Substitutions in a minibinder against a BrnT family toxin

The site on this BrnT family toxin from the Microgenomates group mixes two kinds of chemistry. Arginines, lysines and histidines from its helices and strands lie alongside exposed aromatic and aliphatic side chains. A binder must accommodate the charged and polar groups, which are costly to withdraw from water, while also fitting the nonpolar surface.

Target sequence: MGLSGKLVWDEWNKKHIKKHQVTVAEVEEVYNSKVITKQSYLGRTIILGRAKNGRLLTIIVSTEKQKQPYTVSARDMSKKERRYYYEQTQTHKTI

Starting binder, 86 residues: QSEDERNDRIKKRILALVRKIFGENGPKAAKLFSQPIDEFLENGDSVSHLMDDLRDIAAGASPELLAQFEKHAGELKALIAKLKAQ

Folding the sequences together gives this model.
């Protein structure tokens, strides 16, 4: 399912993703690409995608408190998330 | 140890307290809180934001669960903060 709306940024969430060494630019790039999405609790959506340089990102957004998607967090995919991502895209890591 | 394994251990301890403080509603509360706790541990969200989310989930489930949550919120918050700092 395609994503809609512009990501909401503030000083807090910019600092938050910096802890994971993720930039706003990387999040925007992945958000606007073809991604896998999962619905989560309280209006959160989990977004799994690949940046152009191959980095696999998880982006969490929420529409609980506002219409536009607030960026809750962004980080490298966990091992479980990478496995799920490959399954959903039918892409398998070579051993 | 992997971060996933550390997060699993912390989650289990948090849910053990949830089961204890919610009494007969313990299994229900543990089930409802499982995903938010996973995401908190993986995303590095603040403890206060997690508590706000758990409160909202309890409120959406029933007035009884919300009341039990509020009664024990301080104890739950303290444990979560302690485990995250370790």
């Amino acid at each position: 399912m395609g994503l809609s709306g512009k990501l909401v940024w503030d000083e807090w969430n910019k600092k938050h993703i910096k802890k994971h060494q993720v930039t706003v630019a990387e999040v925007e790039e992945v958000y606007n690409s073809k991604v896998i999405t999962k619905q989560s609790y309280l209006g959160r959506t989990i977004i799994l995608g690949r940046a152009k340089n191959g980095r696999l990102l998880t982006i969490i957004v929420s529409t609980e408190k506002q219409k536009q998607p607030y960026t809750v967090s962004a980080r490298d995919m966990s091992k479980k998330e990478r496995r799920y991502y490959y399954e959903q895209t039918q892409t398998h890591k070579t051993i | 140890q992997s971060e996933d394994e550390r997060n699993d251990r912390i989650k289990k301890r948090i849910l053990a307290l949830v089961r204890k403080i919610f009494g007969e509603n313990g299994p229900k509360a543990a089930k409802l809180f499982s995903q938010p706790i996973d995401e908190f541990l993986e995303n590095g969200d603040s403890v206060s934001h997690l508590m706000d989310d758990l409160r909202d989930i309890a409120a959406g489930a029933s007035p009884e669960l919300l009341a039990q949550f509020e009664k024990h919120a301080g104890e739950l918050k303290a444990l979560i903060a302690k485990l995250k700092a370790q």

All structures and binding outcomes described here come from computation, not from measurement. Every substitution is in the binder. Each mutant is built on and compared with the reference, the best design so far, which is initially the starting binder.

1. E42N/D45K replaces two acids: E42 in helix 2, which forms a salt bridge and a backbone hydrogen bond with target R75, and loop residue D45, which pairs with target R44. The mutant is predicted to diminish binding and is dropped. Its placement is uncertain, but losing both acids and adding a lysine near an arginine plausibly spoils the charge match.

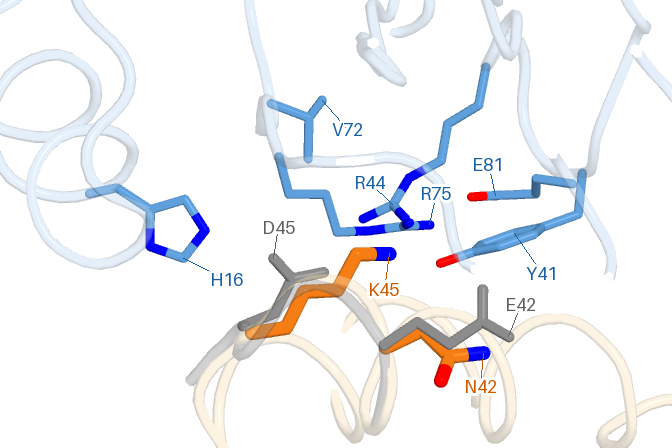
E42N/D45K overlaid on the reference pose near target R44 and R75, with old side chains in gray, new ones in orange and target residues in blue. Each close-up shows one of several predicted models, with close polar atoms joined by dashes; the text follows the consensus of the predictions, so the two can differ.

2. P36L/E39Q alters two helix 2 residues that rest against target Y41; E39 also hydrogen-bonds to target S40 and pairs with R44. Predicted affinity decreases, and the reference stands. No reliable binding geometry emerges. Either the lost charge or the exchange of a compact proline for leucine could be responsible.

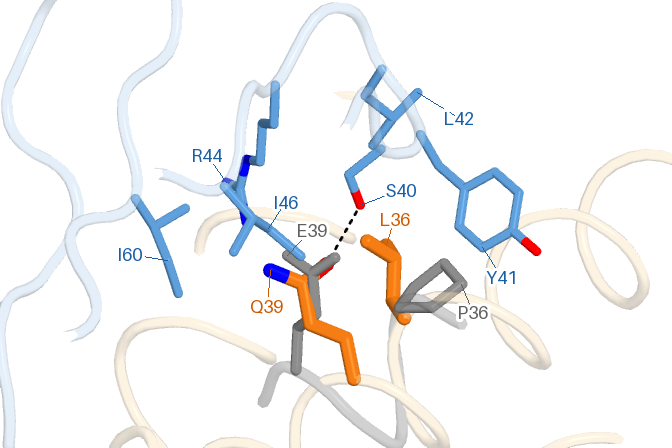
P36L/E39Q beside target S40, Y41 and R44.

3. D4N neutralizes a helix 1 aspartate that only grazes target S78 and K79. It underperforms in silico and is discarded. The model cannot place it with confidence, and such slight contacts explain little, although the negative charge may help attract this lysine-rich edge of the site.

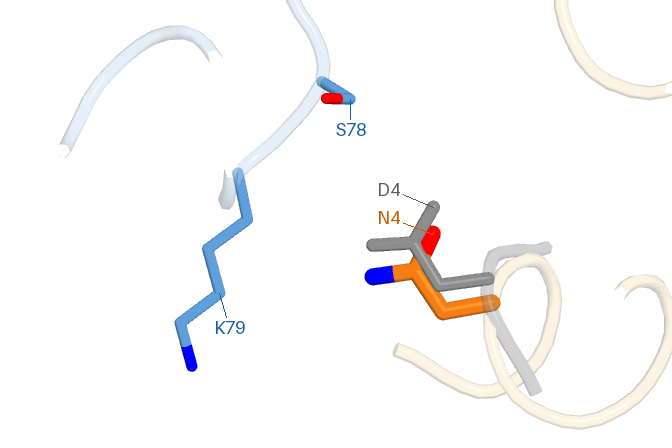
D4N overlaid on the reference pose near target S78 and K79.

4. E42N/N43E shifts an acid one position along helix 2. E42 pairs with target R75, while N43 hydrogen-bonds to R75, lies against S73 and makes backbone hydrogen bonds with H16 and H20. The pair is predicted to boost binding and becomes the reference. E43 now hydrogen-bonds to target H16, H20 and S73 and forms a salt bridge with R75, against which N42 packs. Binder E39 switches from target S40 and R44 to R75, D45 releases R44, and D4 settles against S78 and K79. A carboxylate probably suits this cluster of hydrogen-bond donors, though neither substitution is tested alone.

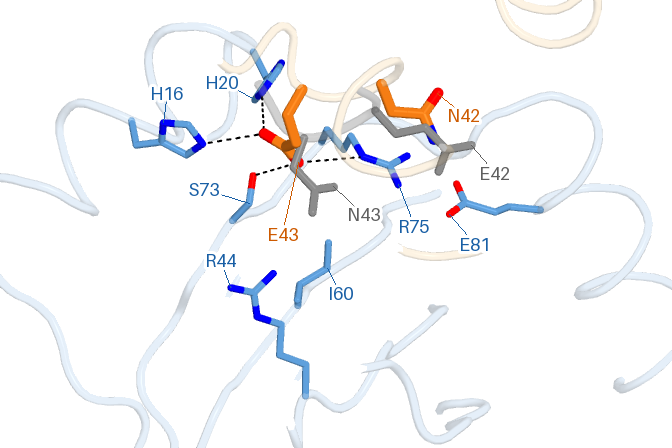
E42N/N43E with target H16, H20, S73 and R75.

5. Q35R/E43M/I57V changes Q35, which brushes the target strand from K38 to Y41; E43, with its polar network; and I57, which packs from helix 3 against target Y41 and L42. Predicted affinity decreases sharply, so none is kept. No dependable pose is found. Methionine cannot reproduce the glutamate's bonds, and arginine adds positive charge near target K38, so there is more than one possible cause.

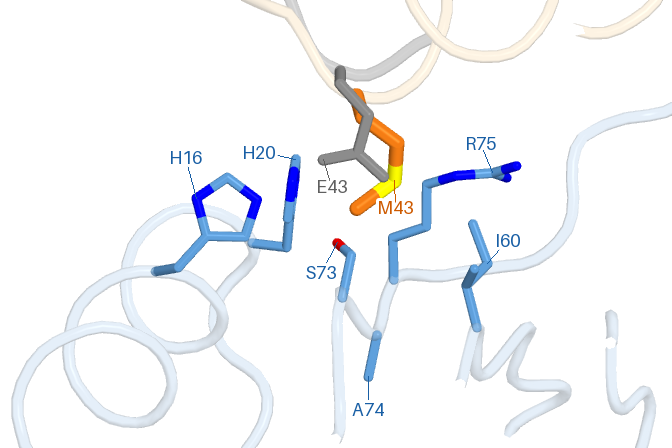
E43M overlaid on the reference pose among target H16, H20, S73 and R75.

6. P36K/N42S/E43R replaces the proline on target Y41, the asparagine on R75 and the glutamate bridging R75 to the histidines. The combination is predicted to destabilize the complex severely and is rejected. Its orientation is unresolved, but an arginine facing target R75 would likely turn attraction into repulsion, and the lysine adds further positive charge.

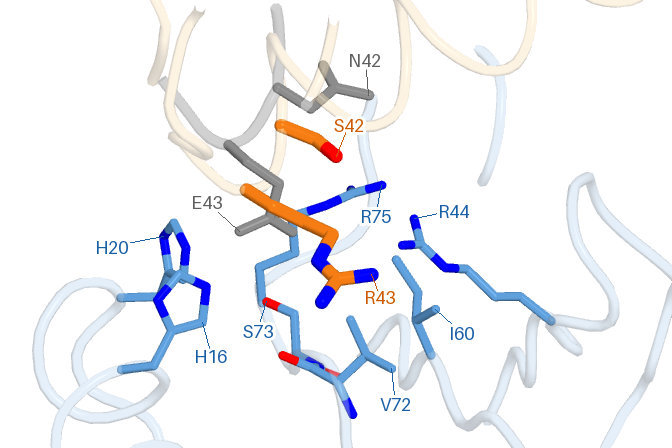
N42S/E43R overlaid on the reference pose near target H16, H20 and R75.

7. Q35F/D53L/D56F puts hydrophobic side chains around target Y41 and L42. Q35 skims that strand, D53 contacts both residues and pairs with target R44, and D56 leans on L42. The mutant underperforms in silico by a wide margin and is set aside. It has no well-defined pose; the bulkier groups may not fit, and leucine cannot pair with R44.

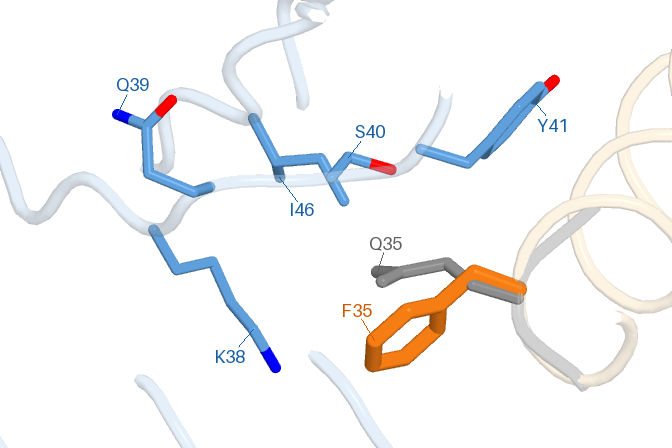
Q35F overlaid on the reference pose beside target K38, S40, Y41 and I46.

8. D38Y/I57K changes an aspartate at the fringe of target K80 and the isoleucine lying on Y41 and L42. It is predicted to diminish binding greatly, leaving the reference unchanged. Without a trustworthy pose the cause is conjectural: lysine brings charge into a nonpolar contact, while tyrosine removes an acid near K80.

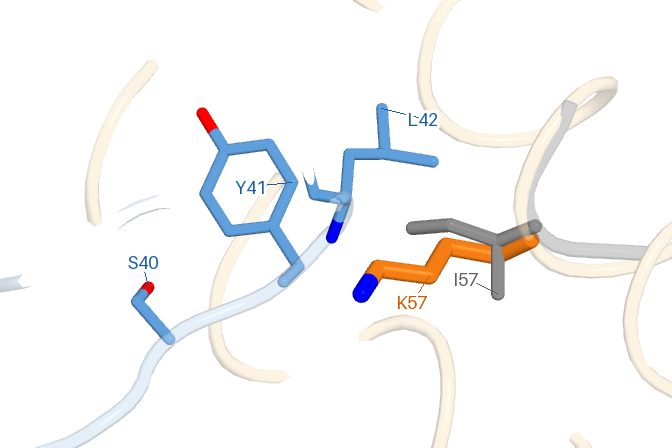
I57K overlaid on the reference pose next to target Y41 and L42.

9. K11Y removes a helix 1 lysine that sits close to the like charge of target K80. Predicted affinity decreases steeply, and the lysine stays. The mutant cannot be positioned reliably, and the contacts do not explain the result, since relieving repulsion should help. The ring may fit poorly, or K11 may support the binder's own structure.

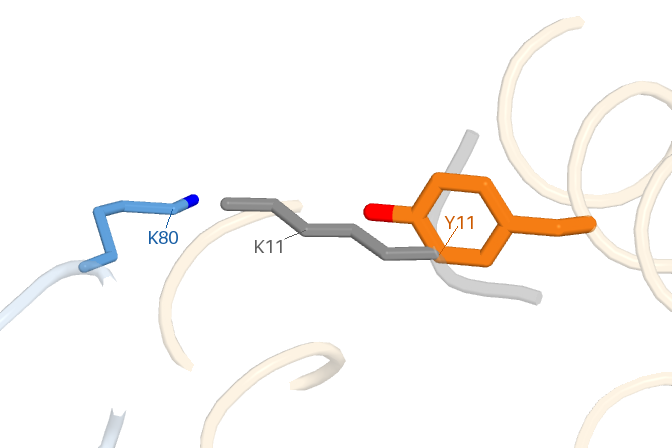
K11Y overlaid on the reference pose near target K80.

10. I57V trims a methyl group from the side chain touching target Y41 and L42. Predicted affinity is essentially unchanged, and the reference is retained. Valine keeps both contacts, while binder E39 trades target R75 for R44 and hydrogen-bonds to Y41. A slightly smaller branched residue seems sufficient here, which points to Q35R, E43M or both as the problem in mutant 5.

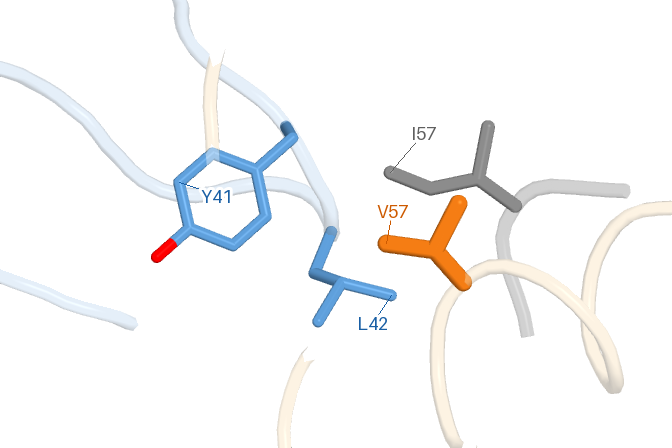
I57V against target Y41 and L42.

11. E39N/E43D/D53E alters three acids. E39 lies on target Y41 and pairs with R75 close to E81, E43 links H16, H20, S73 and R75, and D53 contacts Y41, L42 and R44. The set is predicted to destabilize the complex and is not adopted. N39 hydrogen-bonds to Y41 but has no salt bridge. D43 keeps S73 and R75, yet loses H16 and holds H20 only through a backbone hydrogen bond. E53 keeps R44 and hydrogen-bonds to Y41 but leaves L42. Shorter reach at position 43 is one plausible cost among several.

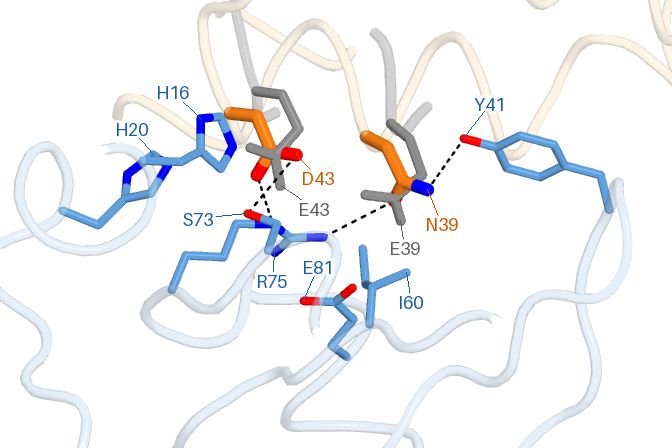
E39N/E43D with target H16, H20, Y41, S73 and R75.

12. D56K reverses the charge of a helix 3 residue that rests on target L42. The mutant outperforms the reference in silico and replaces it. K56 still packs against L42, and no new salt bridge appears. Its long aliphatic stem may suit the leucine, and it removes an acid that lay near target E64 in the starting complex.

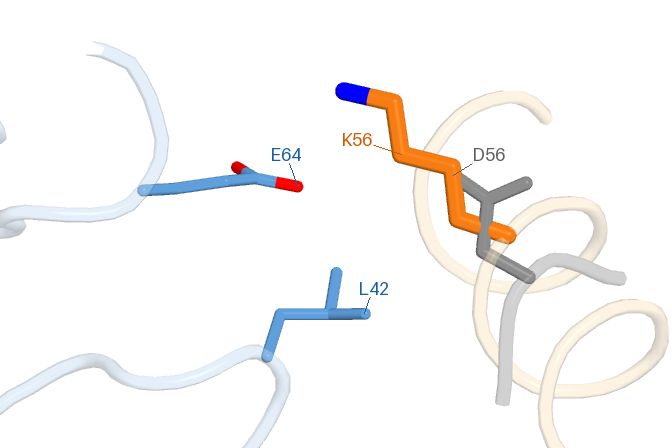
D56K near target L42 and E64.

13. D53N neutralizes the aspartate that touches target Y41 and L42 and pairs with R44. The prediction shows no appreciable change in binding, so D53 remains. N53 keeps the packing and exchanges the salt bridge for a hydrogen bond to Y41. Binder E39 moves from target R75 to S40 and R44, and E43 loses its hydrogen bond to H20. The charge at position 53 appears dispensable, perhaps because another acid can cover R44.

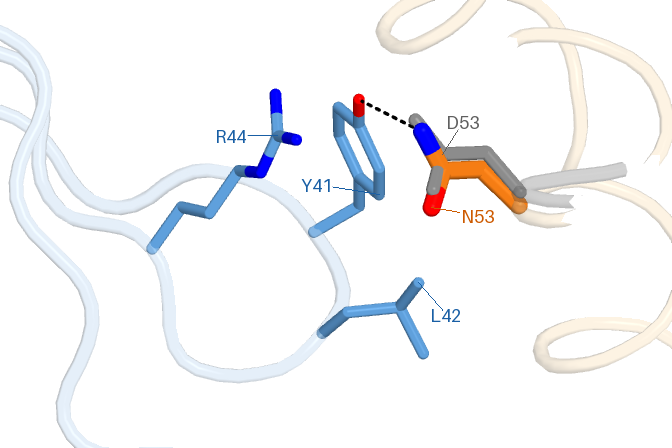
D53N with target Y41, L42 and R44.

14. E43A/D53S shortens both the glutamate engaging target H16, K19, H20, S73 and R75 and the aspartate at Y41, L42 and R44. It is predicted to diminish binding drastically and is abandoned. Both new side chains scarcely reach the target. Binder E39 and D45 pair with target R44, but E39 leaves R75. Since mutant 13 tolerates a neutral residue at position 53, the likelier causes are the lost E43 network and the lost packing at 53.

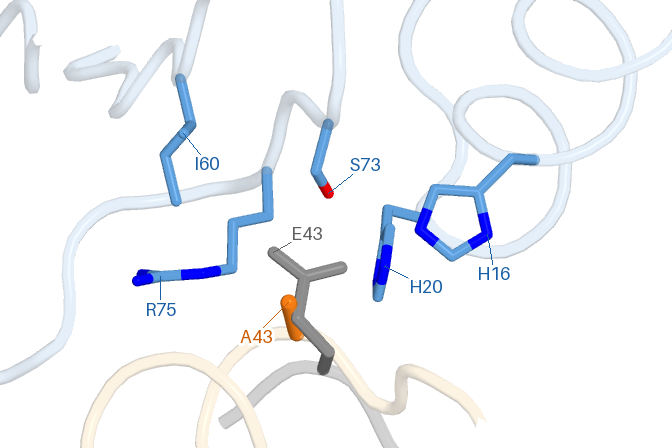
E43A facing target H16, H20, S73 and R75.

15. E39K/E43Q/I57A replaces both acids paired with target R75, along with the isoleucine on Y41 and L42. A large decrease in predicted affinity rules it out. No convincing pose results. R75 would lose its partners and face a lysine, while alanine is probably too small to preserve the nonpolar contact.

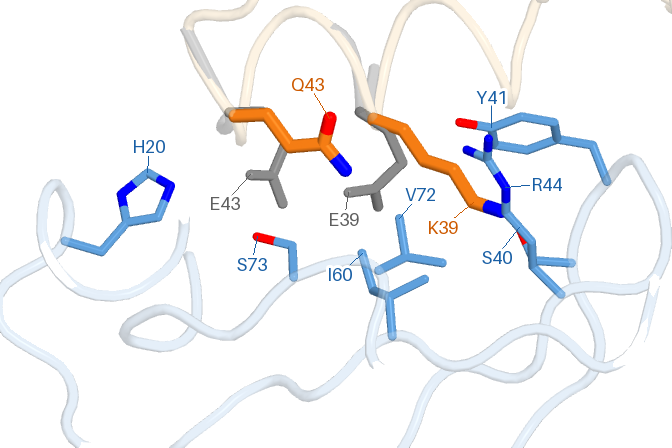
E39K/E43Q overlaid on the reference pose near target H20, Y41, R44 and S73.

16. Q35G/E43Q/H49M changes the glutamate at the histidines and R75, plus two marginal residues: Q35 near target S40 and Y41, and H49 near R44. The mutant underperforms in silico and is not carried forward. Q43 still hydrogen-bonds to target H16 and S73 but loses K19, H20 and R75. M49 reaches target W12, G35 stays marginal, and binder D53 slips off Y41. An amide seems only a partial substitute for the carboxylate, although glycine may also loosen helix 2.

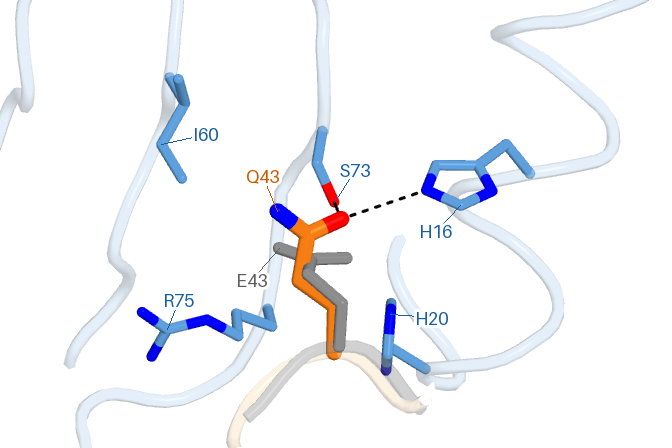
E43Q among target H16, H20, S73 and R75.

17. D4Q/N42D/D53Y replaces D4, which contacts target K79 and hydrogen-bonds to its backbone; N42, which lies on R75; and D53, at Y41, L42 and R44. It is predicted to destabilize the complex markedly, and the reference holds. The binding mode is uncertain. Neutralizing D4 is also unfavorable in mutant 3, tyrosine may crowd Y41, and D42 could repel neighboring binder acids.

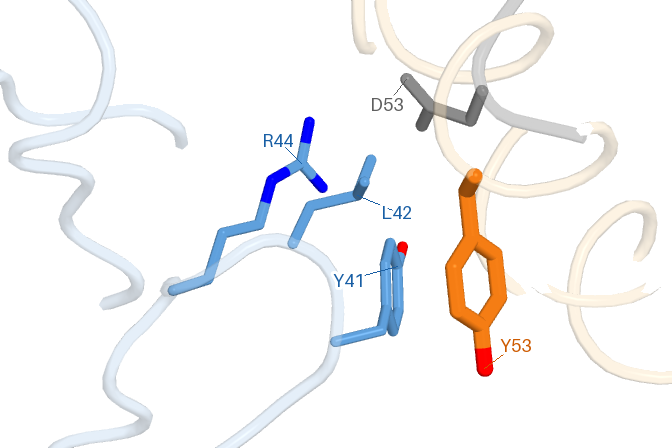
D53Y beside target Y41, L42 and R44.

18. D8E/E39D/S46P lengthens the helix 1 acid paired with target K80, shortens the acid that lies on Y41 and pairs with R75, and replaces a loop serine with no persistent target contact. The mutant is predicted to boost binding substantially and becomes the reference. E8 keeps K80. D39 keeps R75 and hydrogen-bonds to Y41, though it remains near target E81, and binder Q35 now packs against target I46. P46 makes no steady contact but may stiffen the loop. Unlike N39 in mutant 11, D39 combines the tyrosine bond with a salt bridge, yet the gain cannot be assigned to any one substitution.

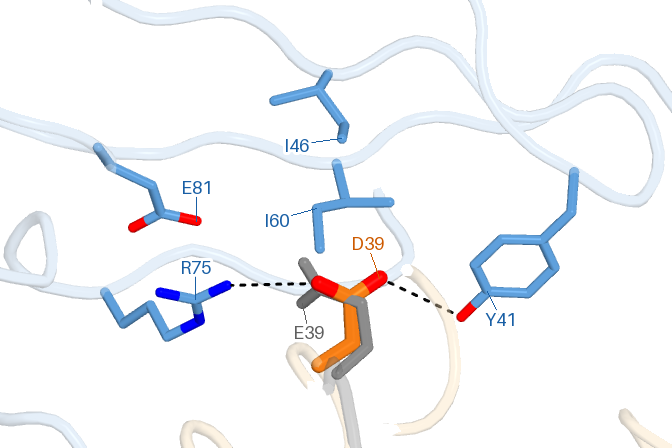
E39D with target Y41, I46, R75 and E81.

Mutant 18 is the best design overall, carrying D8E/E39D/E42N/N43E/S46P/D56K. Its interface is modelled with confidence, and it far outperforms the starting binder in silico.

Final binder: QSEDERNERIKKRILALVRKIFGENGPKAAKLFSQPIDDFLNEGDPVSHLMDDLRKIAAGASPELLAQFEKHAGELKALIAKLKAQ

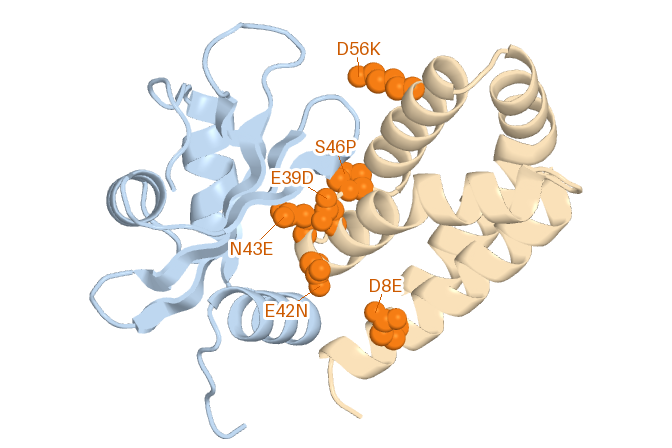
The final complex, with the target in pale blue, the binder in pale orange and side chains that differ from the start as orange spheres.

The predictions favor precisely placed acids against this target's basic face. Foremost is glutamate at binder position 43, which reaches target H16, H20, S73 and R75; every mutant that replaces it fares worse, though each carries other substitutions too. Beside it, the preferred design has aspartate at 39, linking target Y41 and R75, and neutral asparagine at 42. At the rim, binder D4 meets target K79, E8 and D38 pair with K80, and D45 pairs with K19.

Around target Y41 and L42, the predictions favor moderately sized side chains that pack closely: glutamine at binder position 35, proline at 36, aspartate or asparagine at 53, and isoleucine or valine at 57. Lysine is preferred to aspartate at 56, on the side toward target E64, and proline at loop position 46 belongs to the best combination.

The predictions disfavor neutralizing binder D4 and replacing K11 with tyrosine. With less certainty, because the substitutions come in groups, they also disfavor positive charge facing target R44 or R75, bulky hydrophobic groups around Y41, and side chains at binder positions 43, 53 and 57 too short to reach their partners.